Fitting a minibinder to valyl-tRNA synthetase

The site on this valyl-tRNA synthetase, from an Alphaproteobacteria bacterium, poses a mixed chemical problem. An exposed strand edge offers backbone hydrogen bonds, while a nearby helix and sheet present greasy side chains bordered by charged ones. A binder has to cover the nonpolar surface without leaving the polar groups stranded. All structures and binding effects here come from computation, and none is an experimental finding.

Target sequence: MDITPRHEEGMIRIESYGASGFVVQGVTYDSSIMIRGNHVMVYPDDAWERFSDVATYAPFLMPPVSEMILVGTGAQHQLLAPHIHRTLKAQHGIILDLMNTGAACRTFNVLRSEGRNVDALLLRVR

Starting binder, 64 residues: DSDDHIRAFDERELLEEYRRPLRKYRRIVREGGGISSRDALRVLLEIMREFNAVYDAYLAARRR

Backbone model:
């Protein structure tokens, strides 16, 4: 009936999060995830030390590149080394913003609802 | 705690729950003229950071 694809117009939403994973667009993921554009991919090696490796962010560098990656760091907020922030910004113009995973999920949904192109890397809450 | 999943707000609930912060963001974007896209994003992130601090405290209090 309604021909506007805006309901499905790449507006991906995170419905819930928890210790086991996430529900995104009605699909359950039993792991940490990354969201790139309209694609959800599992992040099978979700140990925190992997976030300190700039190579972890390589999938987000494939065109089309978003202006921002939200990183959900699990149950509590965690920080990354400043050089990772500088490398992504200097080489690709990408900003990382880190927060606990619950905050990241809510922030992601609001940013997407406001029309911002944001990607996400989300660790499960533990 | 037996609750494995916590609901992330959907678009409708975010608008209702966050009316003041989102109205402030929209007013700044609408009235700002010349504000860069990146500066508008920064404002939105600041609003969400403030809300998330309050909301996380609320969730913690409810789970005690």
């Amino acid at each position: 009936m309604d021909i506007t694809p805006r309901h499905e117009e790449g507006m991906i939403r995170i419905e819930s999060y928890g210790a086991s994973g996430f529900v995104v667009q009605g699909v359950t993921y039993d792991s940490s995830i990354m969201i790139r554009g309209n694609h959800v991919m599992v992040y099978p090696d979700d140990a925190w030390e992997r976030f300190s490796d700039v190579a972890t962010y390589a999938p987000f560098l494939m065109p089309p590149v978003s202006e921002m990656i939200l990183v959900g760091t699990g149950a509590q907020h965690q920080l990354l080394a400043p050089h990772i922030h500088r490398t992504l910004k200097a080489q690709h113009g990408i900003i990382l913003d880190l927060m606990n995973t619950g905050a990241a999920c809510r922030t992601f949904n609001v940013l997407r609802s406001e029309g911002r192109n944001v990607d996400a890397l989300l660790l499960r809450v533990r | 705690d037996s609750d494995d999943h916590i609901r992330a707000f959907d678009e409708r609930e975010l608008l209702e729950e966050y009316r003041r912060p989102l109205r402030k963001y929209r007013r700044i974007v609408r009235e700002g003229g010349g504000i860069s896209s990146r500066d508008a994003l920064r404002v939105l992130l600041e609003i969400m950071r403030e809300f998330n601090a309050v909301y996380d405290a609320y969730l913690a209090a409810r789970r005690r």

The binder's N-terminal loop runs along the target strand at E15 to Y17. Its first helix passes target E114, and its second lays L41, L44, L45 and M48 over target M68, T107, V110 and L111. Each mutant is compared with the reference, the best design so far, initially this starting binder.

The first mutant combines A8→V in the loop with R26→Y in the first helix, and is predicted to be neutral. V8 keeps alanine's backbone bond to target E15 and reaches further, to Y17, C105 and R106. Y26 gives up arginine's salt bridge with target E114. A gain may offset a loss, or both may matter little. The reference stays.

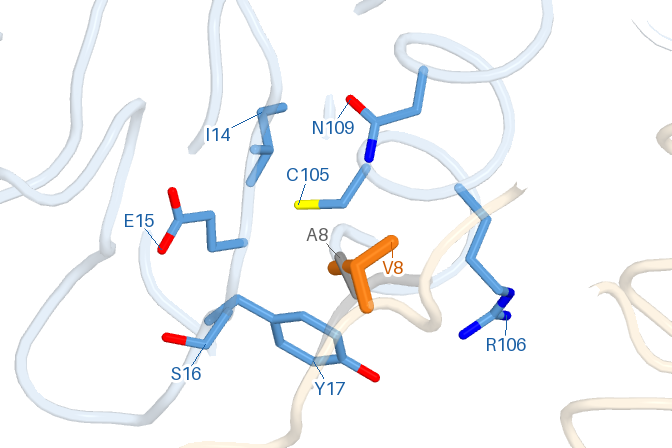
A8→V near target E15, Y17, C105 and R106, with the old side chain gray, the new one orange and target residues blue. Only one of the repeated predictions is pictured each time, with dashes for its possible hydrogen bonds; a bond that most other predictions lack is treated as absent in the text.

Swapping L45→H and N52→H, both in the second helix, gives a far poorer predicted binder. L45 rests on target M68 and L111, and N52 hydrogen-bonds to R106 and T107. The mutant has no reliable placement, so new contacts cannot be read. A polar ring may suit the greasy patch badly or miss asparagine's bonding geometry, but the two effects are inseparable here.

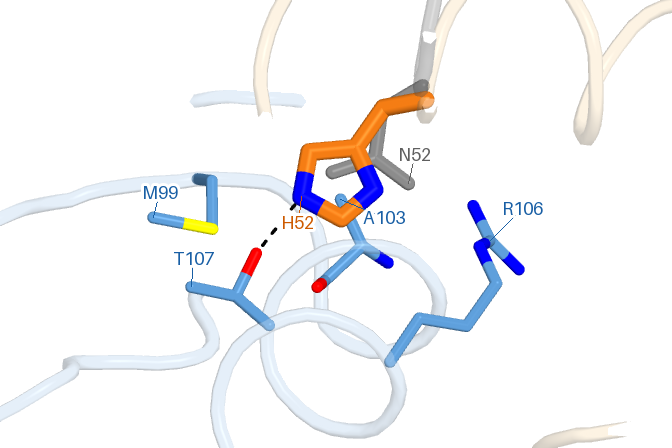
N52→H with target M99, A103, R106 and T107.

The loop swap I6→A is predicted to be neutral. I6 lies against target Y17 and pairs with its backbone, whereas A6 makes no lasting contact. This stretch of the loop apparently contributes little, and I6 is retained.

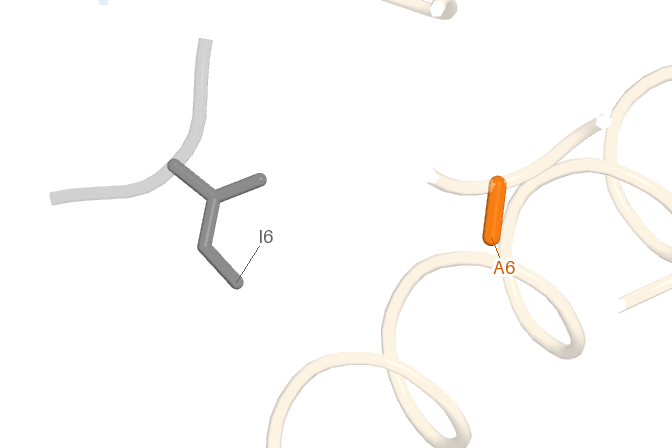
I6→A, with the old binder laid onto the new pose and no target residue near enough to draw.

With A8→M and R26→K, predicted binding is essentially unchanged. M8 preserves the backbone bond to target E15 and extends to Y17, C105 and R106, although binder F9 loses touch with R106. K26 keeps the positive charge but only grazes target E114. Again a larger residue 8 accompanies a lost salt bridge, and neither swap is kept.

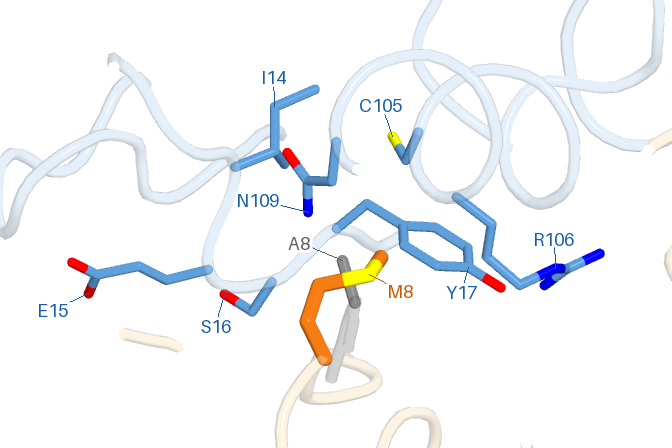
A8→M beside target I14 to Y17, C105 and R106.

L45→P, alone in the second helix, is predicted to be deleterious. Proline leaves leucine's patch on target M68 and L111 and just brushes D97, while binder S37 loses its hydrogen bonds to target R116. Proline lacks both leucine's reach and the amide hydrogen a helix needs, so lost packing and a distorted helix are both plausible causes.

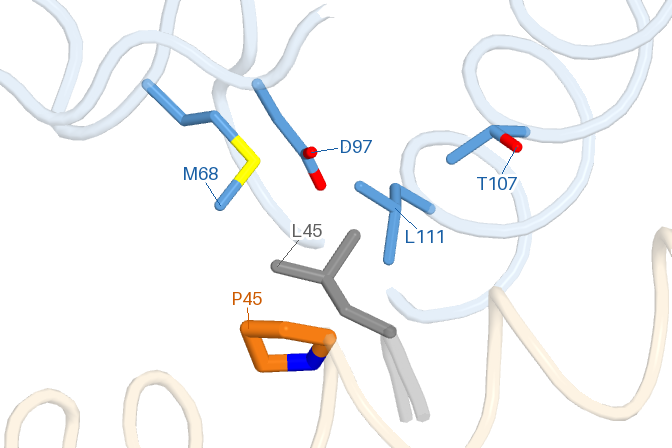
L45→P with target M68, D97, T107 and L111.

In the first helix, L22→Y makes no appreciable difference to predicted binding. Leucine skims target V110 and E114, while tyrosine lies against E114 and hydrogen-bonds to it. A bond at this rim probably gains little over the water it replaces. The reference keeps L22.

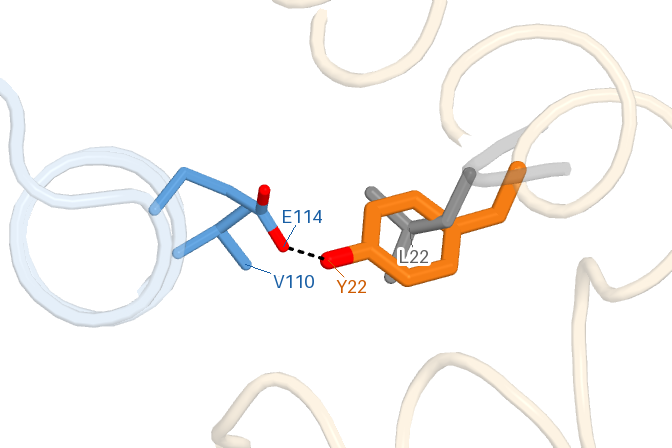
L22→Y near target V110 and E114.

The mutant carrying F9→S in the loop and L44→F in the second helix is a poorer predicted binder. Serine gives up the ring's contact with target R106. F44 holds target L111 but loses E114, and neighboring binder L45 comes off L111. Either the missing loop ring or the extra bulk in the helix could be responsible.

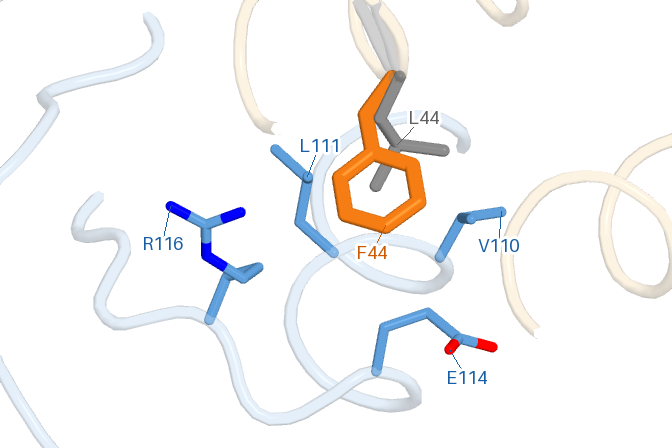
L44→F with target V110, L111, E114 and R116.

Two second-helix swaps, L41→Y and Y55→R, are together predicted to be strongly deleterious. In the reference, L41 sits among target E67, M68 and R116, and Y55 leans on R106. No trustworthy complex emerges for the mutant. Tyrosine may be too large for leucine's place, and R55 would bring a positive charge next to target R106, but both explanations are conjecture.

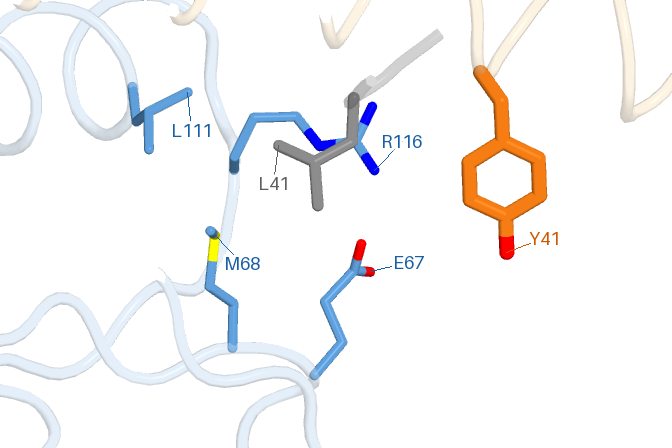
L41→Y, laid onto the earlier design's pose, with target E67, M68, L111 and R116.

Removing a first-helix hydroxyl by Y25→F is predicted to be neutral. Y25 touches target E114, and F25 has no persistent partner. That contact seems dispensable, though the swap is not adopted.

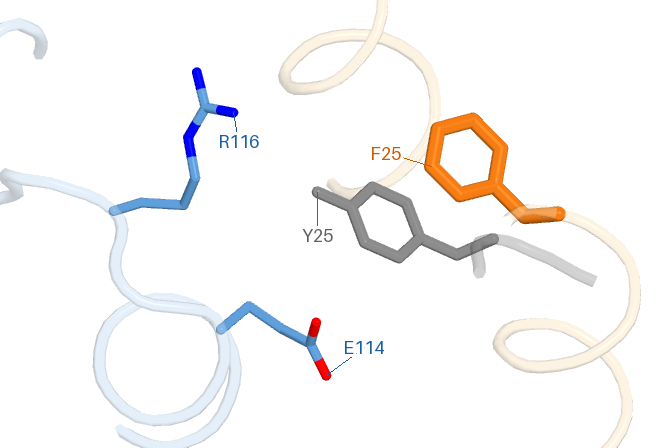
Y25→F near target E114 and R116.

L41→V, in the second helix, also leaves the prediction about level. Valine still meets target M68 and R116 but no longer E67. Binder S37 loses its bonds to target R116, while binder Y25 gains one. A smaller aliphatic residue thus seems adequate here, with no advantage over L41, which stays.

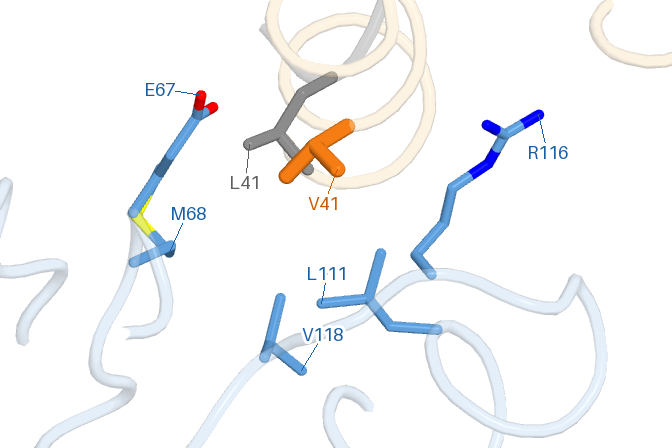
L41→V with target E67, M68, L111 and R116.

Y18→L, in the first helix, is predicted to be beneficial. Tyrosine has no stable contact with the target, leucine only glances off target V110, and binder A8 loses its contact with target I14. These changes do not explain the gain. Leucine may favor the helix or settle better within the binder. This mutant becomes the reference.

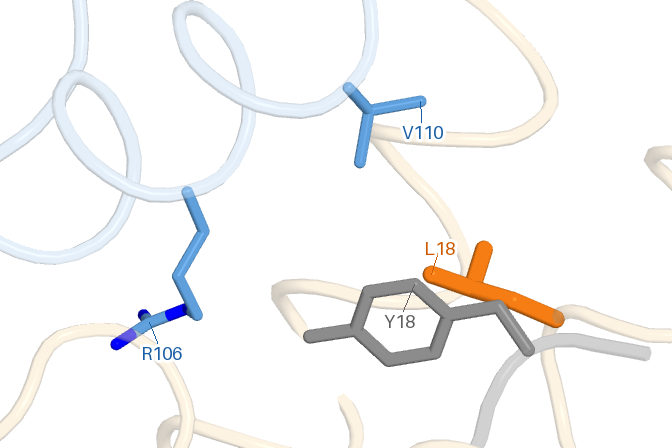
Y18→L near target R106 and V110.

Pairing L44→F with L45→F in the second helix yields a poorer predicted binder. F44 trades target E114 for V110, and F45 spreads beyond M68 and L111 to L70, D97, M99 and T107. Meanwhile binder L41 loses target L111, and binder M48 loses R106. The rings may be displacing their neighbors, so a wider footprint need not mean a better fit. Both leucines remain.

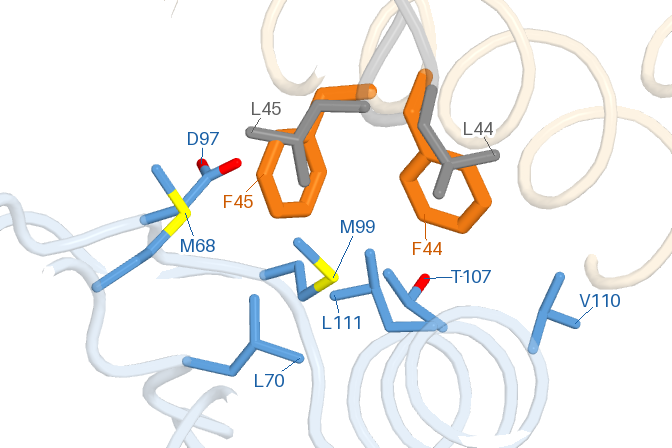
L44→F and L45→F with target M68, L70, M99, V110 and L111.

A8→I in the loop with R19→Y in the first helix makes a better predicted binder. I8 keeps the backbone bond to target E15 and adds packing against I14, Y17, C105 and R106, and binder L22 settles onto target E114. Residue 19 has no steady target partner before or after. Isoleucine's branched shape suits a strand-like backbone, but valine and methionine made similar contacts without a net gain, albeit alongside the loss of R26. With neither swap tested alone, the credit stays with the pair, and both enter the reference.

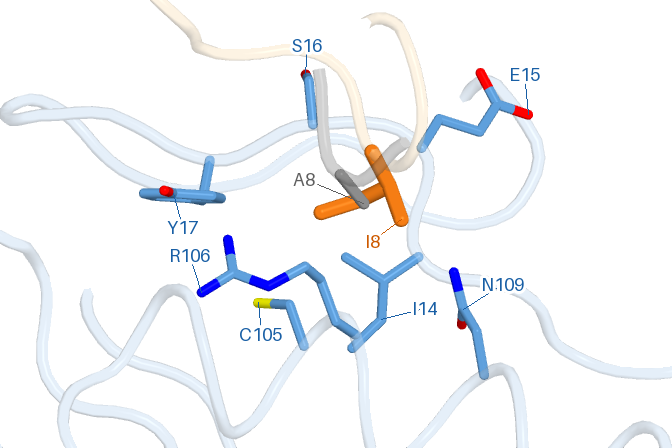
A8→I beside target I14 to Y17, C105 and R106.

At the start of the second helix, S37→R is predicted to be neutral. Arginine keeps the backbone bond to target R116 and forms a salt bridge with E67, but replaces serine's side-chain bond with a positive charge close to R116. Attraction and repulsion may cancel, and S37 stays.

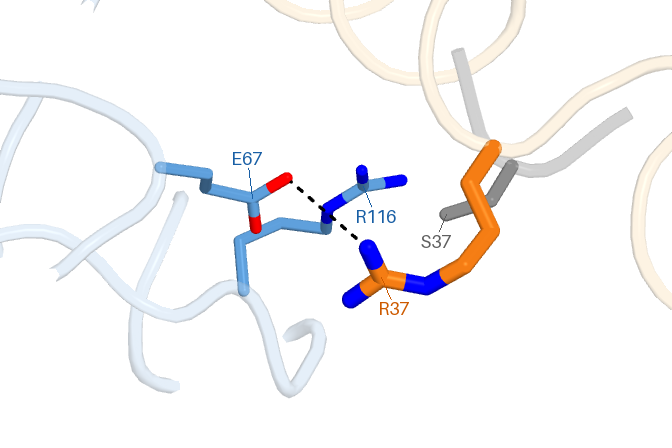
S37→R with target E67 and R116.

Predicted binding falls sharply with L22→A in the first helix and L41→R in the second. A22 no longer reaches target E114. R41 forms a salt bridge with target E67 but abandons M68 and L111, and binder F9 comes away from R106 and V110. The new ion pair probably cannot repay the lost nonpolar packing, though the share due to each swap is unknown.

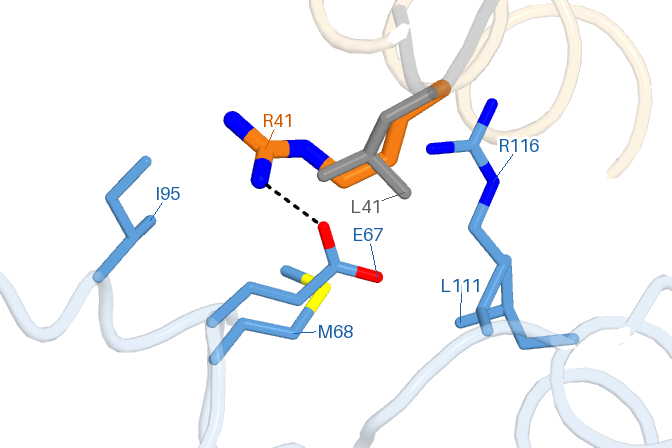
L41→R with target E67, M68, L111 and R116.

M48→F with L59→I, both in the second helix, gives a much poorer predicted binder. Methionine spans target R106, T107 and V110, whereas phenylalanine retains only V110. I59 loses leucine's faint contact with target Y17 and R106. New contacts near target G93 and I95 suggest that the binder has shifted, perhaps because a rigid ring cannot follow the surface as methionine does, though I59 may contribute. Neither swap is kept.

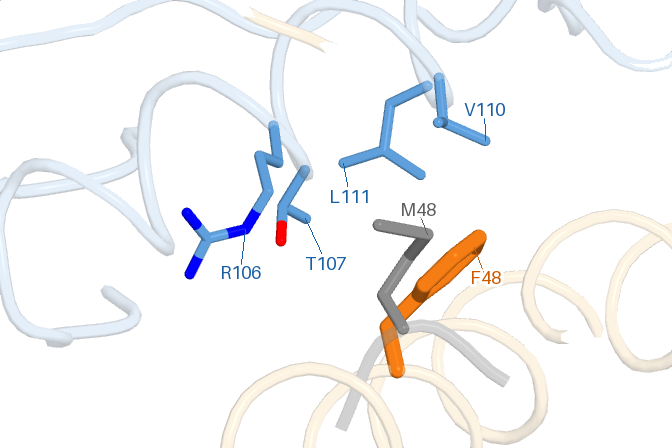
M48→F with target R106, T107, V110 and L111.

The best design overall carries Y18→L, A8→I and R19→Y. It is a far better predicted binder than the start, and its interface is modelled with confidence.

Final binder: DSDDHIRIFDERELLEELYRPLRKYRRIVREGGGISSRDALRVLLEIMREFNAVYDAYLAARRR

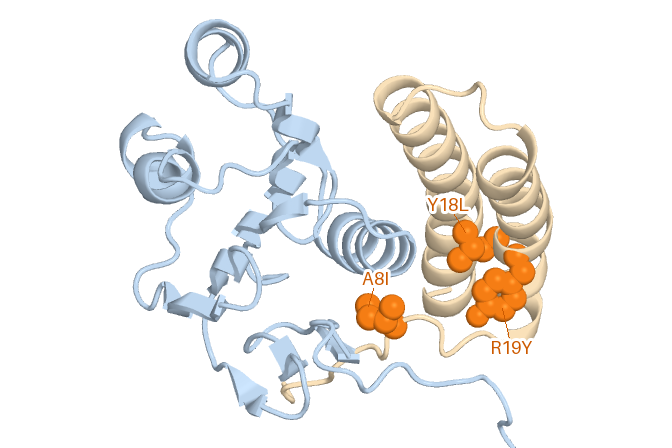
The final complex, with the target pale blue, the binder pale orange and side chains that differ from the start as orange spheres.

The predictions favor a second helix with moderately sized nonpolar side chains over target M68, T107, V110 and L111: leucine or valine at binder position 41, leucines at 44 and 45, and flexible methionine at 48. Proline at 45 is disfavored, and every mutant placing a ring or a charge in this group fares worse, though always with a second swap present. Around target R106, the favored design retains binder F9 and Y55 for packing, N52 for hydrogen bonds and D56 for a salt bridge.

In the loop, the predictions favor backbone pairing between binder position 8 and target E15, with isoleucine there accompanied by Y19. They also favor leucine at 18, although it scarcely meets the target. Binder positions 6, 25 and 37 tolerate the swaps tried, and extra polar contacts with target E67 or E114 bring no predicted net gain, so they are a poor reason to give up the nonpolar fit.